Client: The target is an MTH1187 family thiamine-binding protein from Nitrososphaerota: MITAEISLVHVGSRSGTSMSKEIAIAFDAISGIKDLRATLTPLGTQIQSNSMVDILNAINIAHEAVKSSGIKRIISIVHIDERLDKEQNLDQKVDSVINKLK

The starting nanobody is: QVQLQESGGGLVQAGGSLRLSCAASGSISNVFMTGWYRQAPGKEREFVAGILRRGLTIYADSVKGRFTISRDNAKNTVYLQMNSLKPEDTAVYYCAVLAVRRLPGTRGLYVAVTYWGQGTQVTVSS

Backbone model:
Amino acid sequence: MITAEISLVHVGSRSGTSMSKEIAIAFDAISGIKDLRATLTPLGTQIQSNSMVDILNAINIAHEAVKSSGIKRIISIVHIDERLDKEQNLDQKVDSVINKLK
Amino acid sequence: QVQLQESGGGLVQAGGSLRLSCAASGSISNVFMTGWYRQAPGKEREFVAGILRRGLTIYADSVKGRFTISRDNAKNTVYLQMNSLKPEDTAVYYCAVLAVRRLPGTRGLYVAVTYWGQGTQVTVSS
């Protein structure tokens, strides 16, 4: 299982400081990809798949979808976790931490 | 095969209103966004407004607050209500459908305009 997060940190050519529309555009595009789980969070879109190709497709689709709305510059941060010793999904990452706090 | 037919363009005085319609014939799969682009003489085609498959609406800054995009799924039609029109809004307006596509011979995905309408002229006089 591969887990990742994509965060849009800057989108150009649009007035104002809000990026919520661009984040929504990216999330909507990513969540249409077959065999990919996507979860919207306050800081980005978290994704998981058994295939690195699907993670890379999600990154590319996020950028292309935002560009299609007339945006001329995008800066994003991508965090990828490929765990080879153990199967772990996004929920289990959170549960592992929460369980240590009990 | 899908065809997009725009209507509702024309000549209007500044400050006036027009409503554009885009009717789709046929089935459209993997749609990401349906929207409107415009092209003034000597300029590049630019994004105006779009509506995503889940209903989120997005607008170019130049039209925000004046234009409203909406969709009637029963009629397979998208509308652009254009209020407070300015001479700078003069252009050919194109309906477009954007979809997620697969690169032939790979697993790679991309977003592209899959269908364009023929365009409708909007002219705003001073």
């Amino acid at each position: 299982m591969i887990t990742a997060e994509i965060s849009l940190v800057h989108v150009g050519s649009r007035s104002g400081t809000s990026m919520s529309k661009e984040i929504a555009i990216a999330f909507d595009a990513i969540s249409g990809i077959k065999d990919l789980r996507a979860t919207l969070t306050p800081l980005g879109t978290q994704i998981q798949s058994n295939s690195m190709v699907d993670i890379l497709n999600a990154i590319n689709i996020a950028h292309e979808a935002v560009k299609s709305s007339g945006i001329k510059r995008i800066i994003s941060i991508v965090h990828i976790d490929e765990r080879l010793d153990k199967e772990q999904n996004l929920d289990q990452k959170v549960d592992s931490v929460i369980n240590k706090l009990k | 095969q899908v065809q997009l037919q725009e209507s509702g363009g024309g000549l209007v005085q500044a400050g006036g209103s027009l409503r554009l319609s885009c009717a789709a014939s046929g089935s459209i799969s993997n749609v990401f966004m349906t929207g409107w682009y415009r092209q003034a003489p000597g300029k590049e085609r630019e994004f105006v407004a779009g509506i995503l498959r889940r209903g989120l609406t997005i607008y170019a800054d130049s039209v925000k607050g004046r234009f409203t995009i909406s969709r009637d799924n029963a009629k397979n039609t998208v509308y652009l209500q254009m209020n407070s029109l300015k001479p700078e809004d003069t252009a050919v307006y194109y309906c477009a459908v954007l979809a997620v596509r697969r690169l032939p011979g790979t697993r790679g995905l991309y977003v592209a305009v899959t269908y364009w309408g023929q365009g409708t002229q909007v002219t705003v006089s001073s």

Where does it sit?

Consultant: On a mostly helical face, including target I25, D28, A29, I61 and A65, with neighbouring loops. Numbering is sequential along each chain, not an antibody scheme. Structures and binding effects alike are predictions, not measurements, and may be mistaken.

Client: Do the binder mutations R53->K, R54->F and G108->L weaken or strengthen binding?

Consultant: Neither; predicted binding is steady. Both CDR2 arginines lose their salt bridges to target D28, but F54 packs against target D28 and S31, perhaps compensating. L108 only grazes target N57. The parent stays.

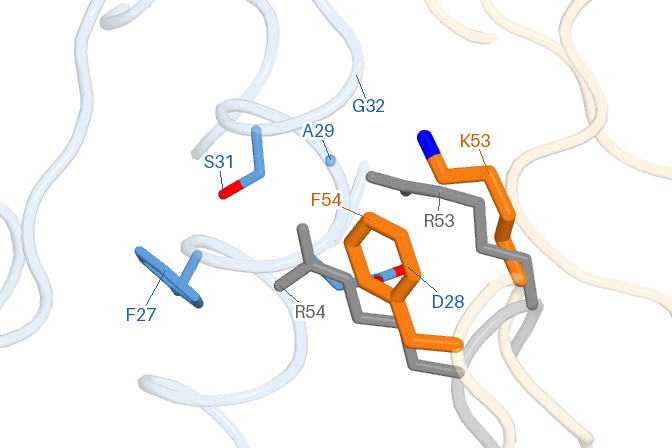
R53->K and R54->F near target D28, S31 and G32, with old side chains gray, new ones orange and target residues blue. The close-ups each come from a single predicted structure, whose polar contacts are dashed; the discussion ignores those that don't recur across predictions.

Client: Will the target be bound less tightly after R53->I, Y59->R and V100->A?

Consultant: Yes, less tightly, by prediction. No reliable pose emerges. Isoleucine cannot replace R53's salt bridge to target D28, but the other two mutations, at marginal contacts, may share the blame.

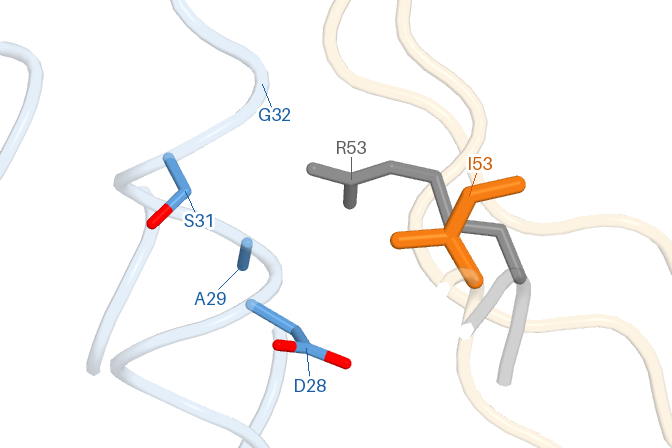
R53->I near target D28, A29, S31 and G32.

Client: Would you expect Y110->Q to destabilise the complex?

Consultant: No, stability likely stays the same. Either side chain at this CDR3 position only brushes target N60, I61 and E64, so little seems at stake in this pose. The mutation is not kept.

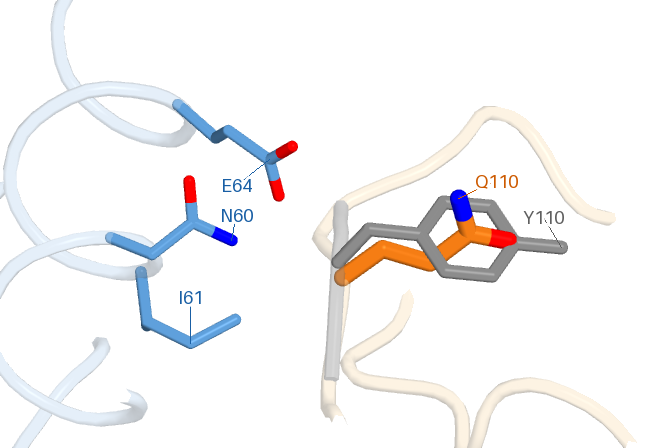
Y110->Q near target N60, I61 and E64.

Client: With F32->Y, would you call the result a stronger or weaker binder?

Consultant: Much weaker, as predicted, with no dependable pose. F32 in CDR1 rests on target I25, A29 and A65, a nonpolar patch that probably accommodates an added hydroxyl poorly.

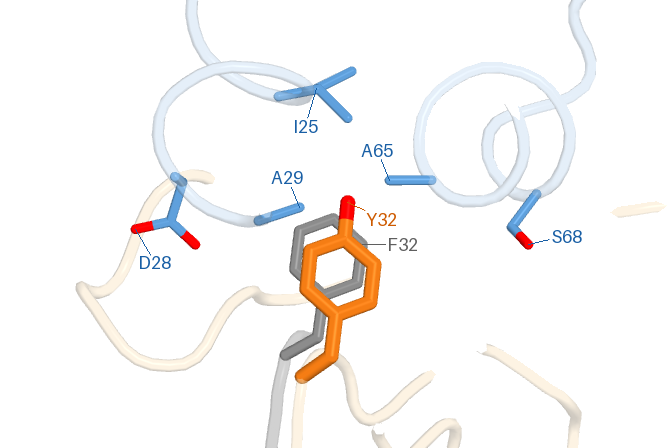
F32->Y near target I25, A29 and A65.

Client: How would G108->R change engagement with the target?

Consultant: It strengthens predicted engagement, and this design becomes the parent. Like glycine, the arginine hardly reaches target N57, so its contacts don't explain the gain. Attraction to nearby target D54 is one possibility.

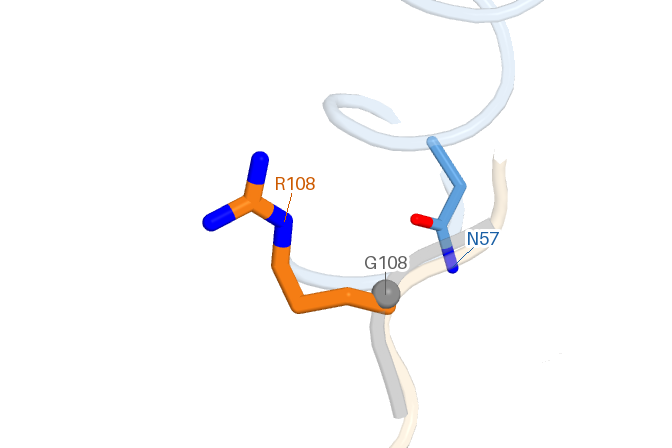
G108->R beside target N57.

Client: Does L52->F weaken or strengthen binding?

Consultant: It weakens predicted binding. In CDR2, leucine packs against target I25 and D28, whereas phenylalanine keeps only I25. Binder T57 also loses its backbone hydrogen bond to target K21, suggesting that the bulkier ring nudges the loop.

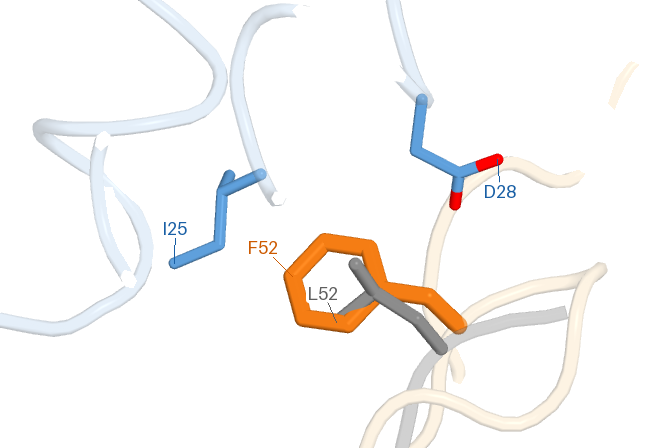
L52->F beside target I25 and D28.

Client: Will the target be held less tightly after F32->H?

Consultant: Yes, less tightly in the model. Histidine retains target I25 and A29 and hydrogen-bonds to D28, but loses A65. The polar bond apparently cannot repay the lost nonpolar coverage.

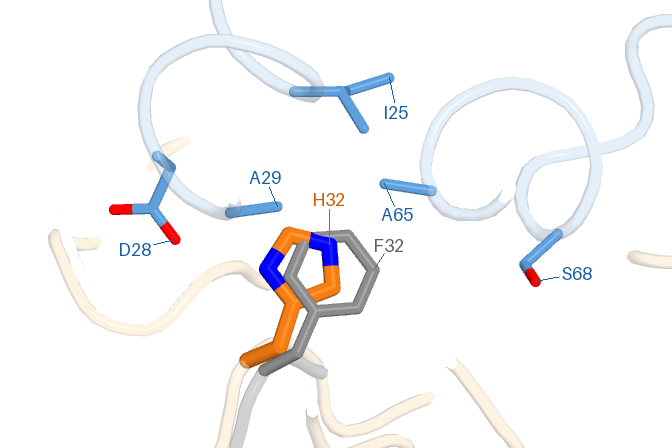
F32->H near target I25, D28, A29 and A65.

Client: Would you expect F32->Y to destabilise the complex now that the parent carries R108?

Consultant: Yes, it is likely destabilised. This time tyrosine settles on target A29 and A65 but misses I25, again suggesting a poorer fit than phenylalanine.

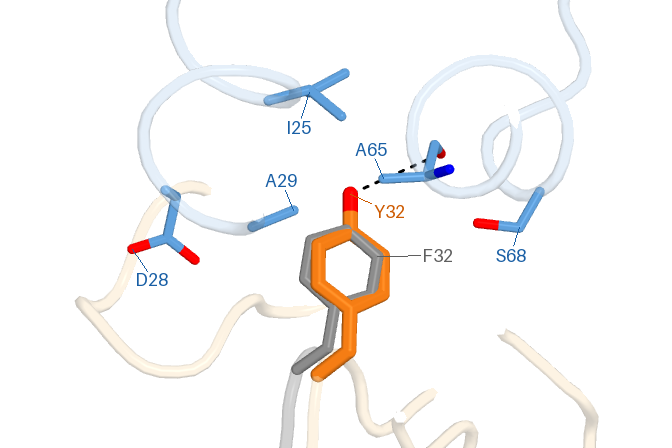
F32->Y near target I25, D28, A29 and A65.

Client: Would T57->L give a stronger or weaker binder?

Consultant: Neither; it is predicted to be comparable. The backbone hydrogen bond to target K21 goes, while neighbouring binder I58 gains packing on that lysine, possibly an even trade. T57 stays.

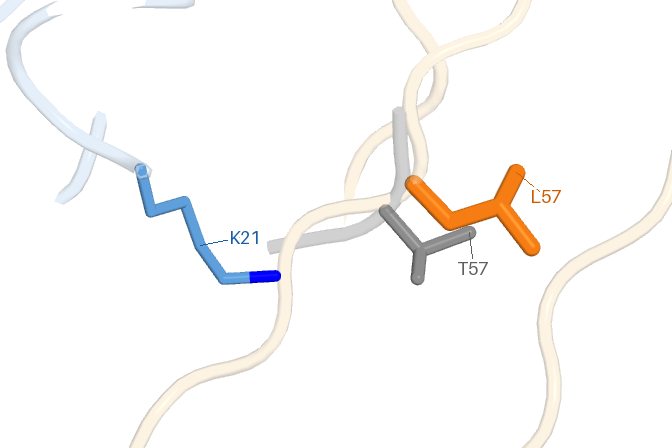
T57->L beside target K21.

Client: How would L109->E change engagement?

Consultant: It strengthens computed engagement, giving a new parent. Leucine packs on target I33, N57 and I61, with backbone hydrogen bonds to N57 and N60; glutamate merely skims N57. The gain may come from rearrangement: binder Y110 now lies against target I33 and K34, binder N30 engages target G32, and binder F32 adds target D28.

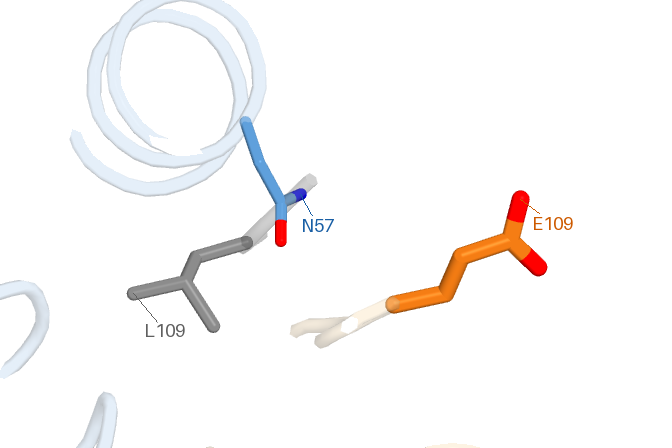
L109->E beside target N57, with the old binder laid onto the new pose.

Client: Does F32->M weaken or strengthen binding?

Consultant: It greatly weakens predicted binding. Phenylalanine spans target I25, D28, A29 and A65, while methionine keeps only A29. Being nonpolar seems insufficient without the broad, flat ring.

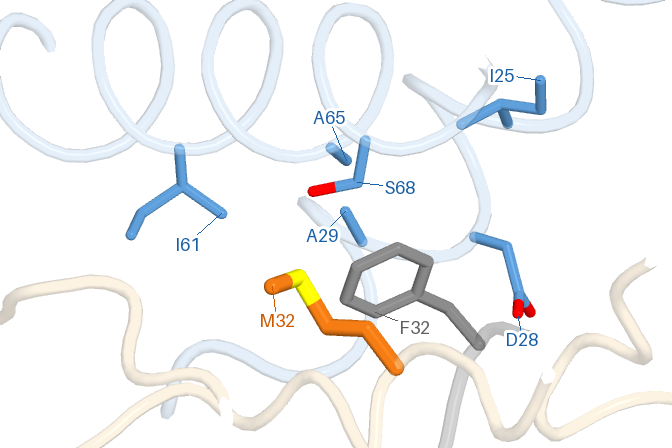
F32->M near target I25, D28, A29 and A65.

Client: Will the target be bound less tightly after N30->Y, F32->M and A112->P together?

Consultant: Yes, less tightly, the prediction says. Y30 trades a hydrogen bond to target G32's backbone for bonds to those of D28 and A29, and P112 gains packing on target E64. M32 reaches target A29 and I61 but still misses I25 and A65, probably the main cost given the previous step.

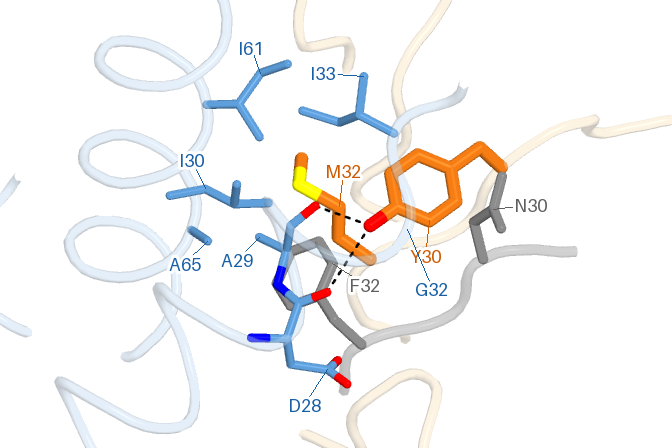
F32->M and N30->Y near target D28, A29, G32 and I61.

Client: Would you expect L52->D, I58->F and Y110->E to destabilise the complex?

Consultant: Yes, likely severely, and no trustworthy pose remains. In the parent, L52 and I58 both cover target I25, and Y110 covers target I33 and K34. Putting carboxylates at two packing sites is plausibly costly, though this step isolates no single mutation.

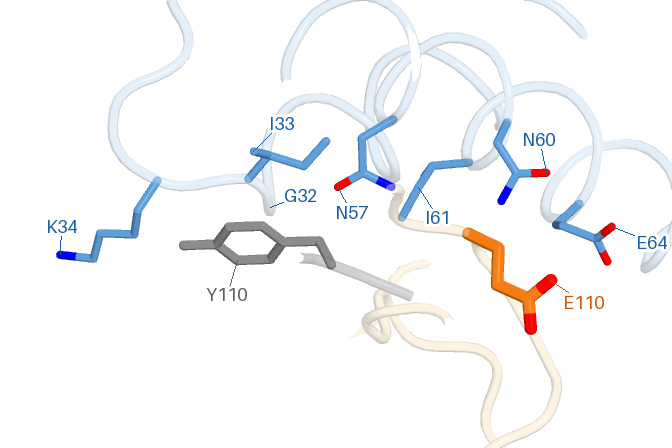
Y110->E near target I33, K34 and N57, with the variant laid onto the earlier design's pose.

Client: Would Y110->K alone make a stronger or weaker binder?

Consultant: Weaker, by prediction. Lysine packs on target I33 and N57, but loses tyrosine's packing on target K34 and the hydrogen bond to its backbone. Repulsion between the two lysines may contribute.

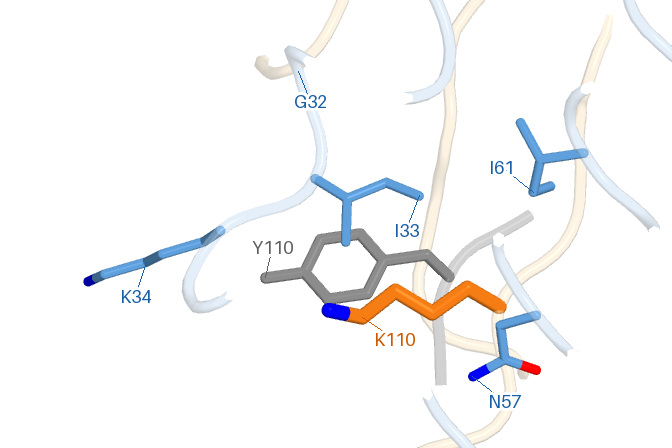
Y110->K near target I33, K34 and N57.

Client: How would N30->Q, R53->Y and Y110->W change engagement?

Consultant: They weaken modelled engagement sharply, and the pose shifts. Q30 keeps the hydrogen bond to target G32 but not the packing, Y53 forfeits the salt bridge to target D28, and W110 loses target K34. Binder F32 also slips off target I25. The individual costs cannot be separated.

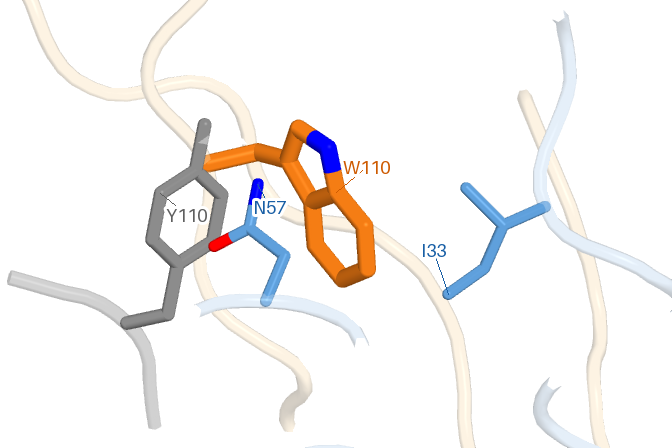
Y110->W near target I33 and N57, with the old binder laid onto the new pose.

Client: Does E109->S weaken or strengthen binding?

Consultant: Neither; computed binding holds steady, and E109 stays. Serine also just grazes target N57. The earlier gain therefore probably owes more to removing leucine than to adding negative charge.

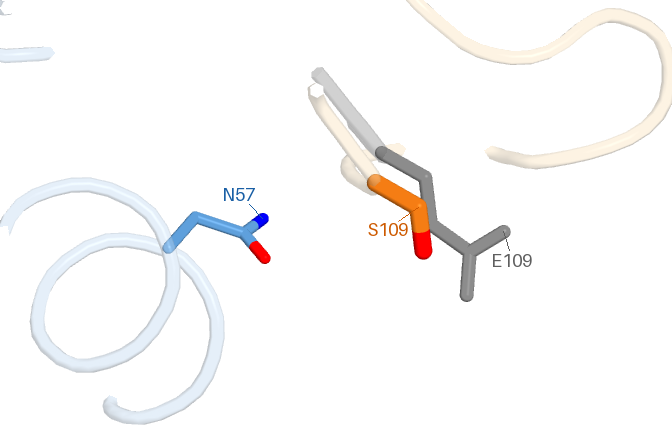
E109->S beside target N57.

Client: Will the target be bound less tightly after A112->M?

Consultant: No, about equally tightly in the model. Alanine scarcely reaches target I61 and E64, whereas methionine packs against E64 and A65. There is apparently room here, but filling it brings no clear benefit, and the parent stands.

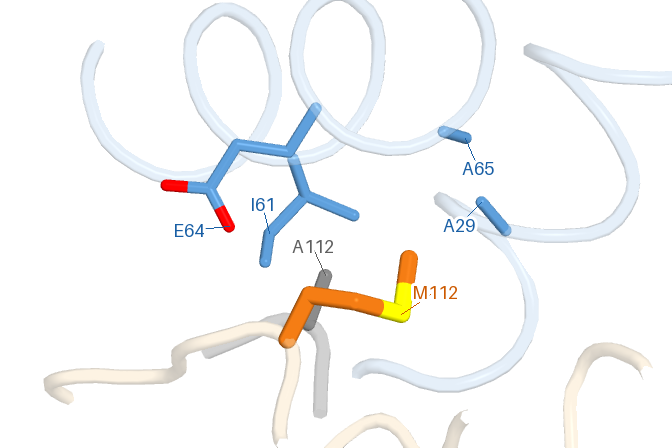
A112->M near target I61, E64 and A65.

Client: Would you expect L56->D, Y110->H and A112->L to destabilise the complex?

Consultant: No, the complex is likely stabilised, and all three are carried forward. H110 preserves tyrosine's packing on target I33 and K34, and the hydrogen bonds to K34 and N57. L112 adds packing on target E64 and A65. D56 gives up packing on target K21, though its charge may complement that lysine. Binder R54 also regains a salt bridge to target D28. No one mutation can take the credit.

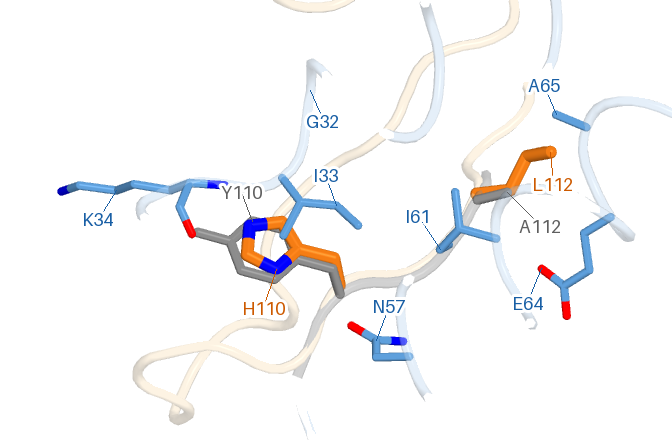
Y110->H and A112->L near target I33, K34, N57, E64 and A65.

Client: Would L112->N then give a stronger or weaker binder?

Consultant: Neither; predicted binding is comparable. Asparagine loses target A65, keeps E64, and both packs on I61 and hydrogen-bonds to its backbone. This position seems to accept polar or nonpolar contact. L112 stays.

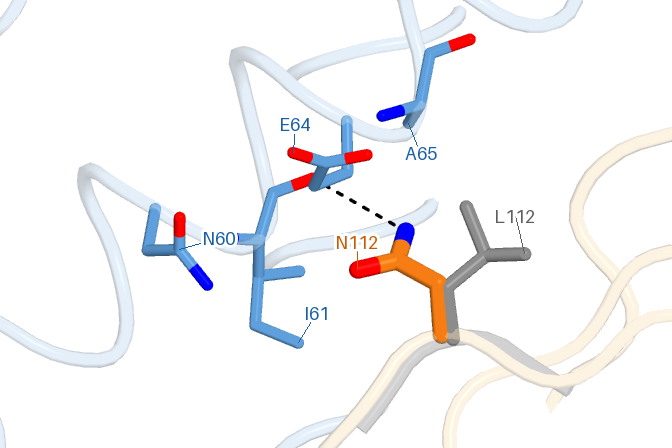
L112->N near target I61, E64 and A65.

Client: Which design is best overall?

Consultant: The one carrying L56->D, G108->R, L109->E, Y110->H and A112->L. It is predicted to bind far better than the start, with a confidently modelled interface in which binder R108 forms a salt bridge to target D54.

Its sequence is: QVQLQESGGGLVQAGGSLRLSCAASGSISNVFMTGWYRQAPGKEREFVAGILRRGDTIYADSVKGRFTISRDNAKNTVYLQMNSLKPEDTAVYYCAVLAVRRLPGTRREHVLVTYWGQGTQVTVSS

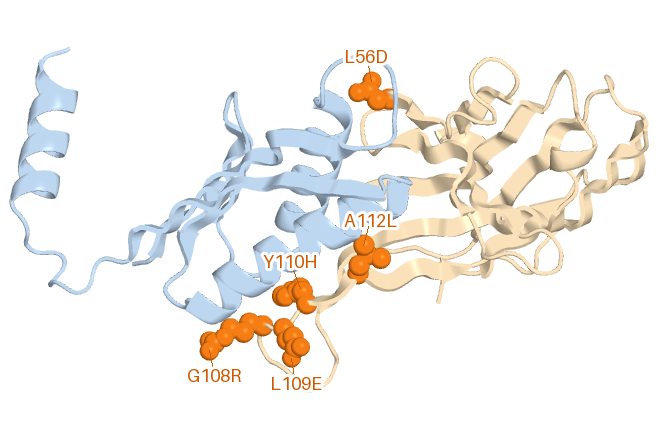
The whole final complex, target pale blue and binder pale orange, with side chains that differ from the start as orange spheres.

Client: So what does this target want from a binder?

Consultant: Above all, the predictions favor phenylalanine at binder position 32, covering target I25, A29 and A65; tyrosine, histidine and methionine all fare worse. They favor aliphatic L52 and I58 over target K21 and I25, with framework Y37 and F47 meeting target S68 and S69. Binder R53 and R54 suit acidic target D28, although one combination replaces both without predicted loss.

In CDR3, they favor arginine at 108 near target D54, a polar residue at 109, and histidine or tyrosine at 110 against target I33 and K34. Positions 57 and 112 look more forgiving. They argue against phenylalanine at 52, leucine at 109 and lysine at 110, and, less certainly because the mutations come together, against acidic residues at the packing positions 52 and 110.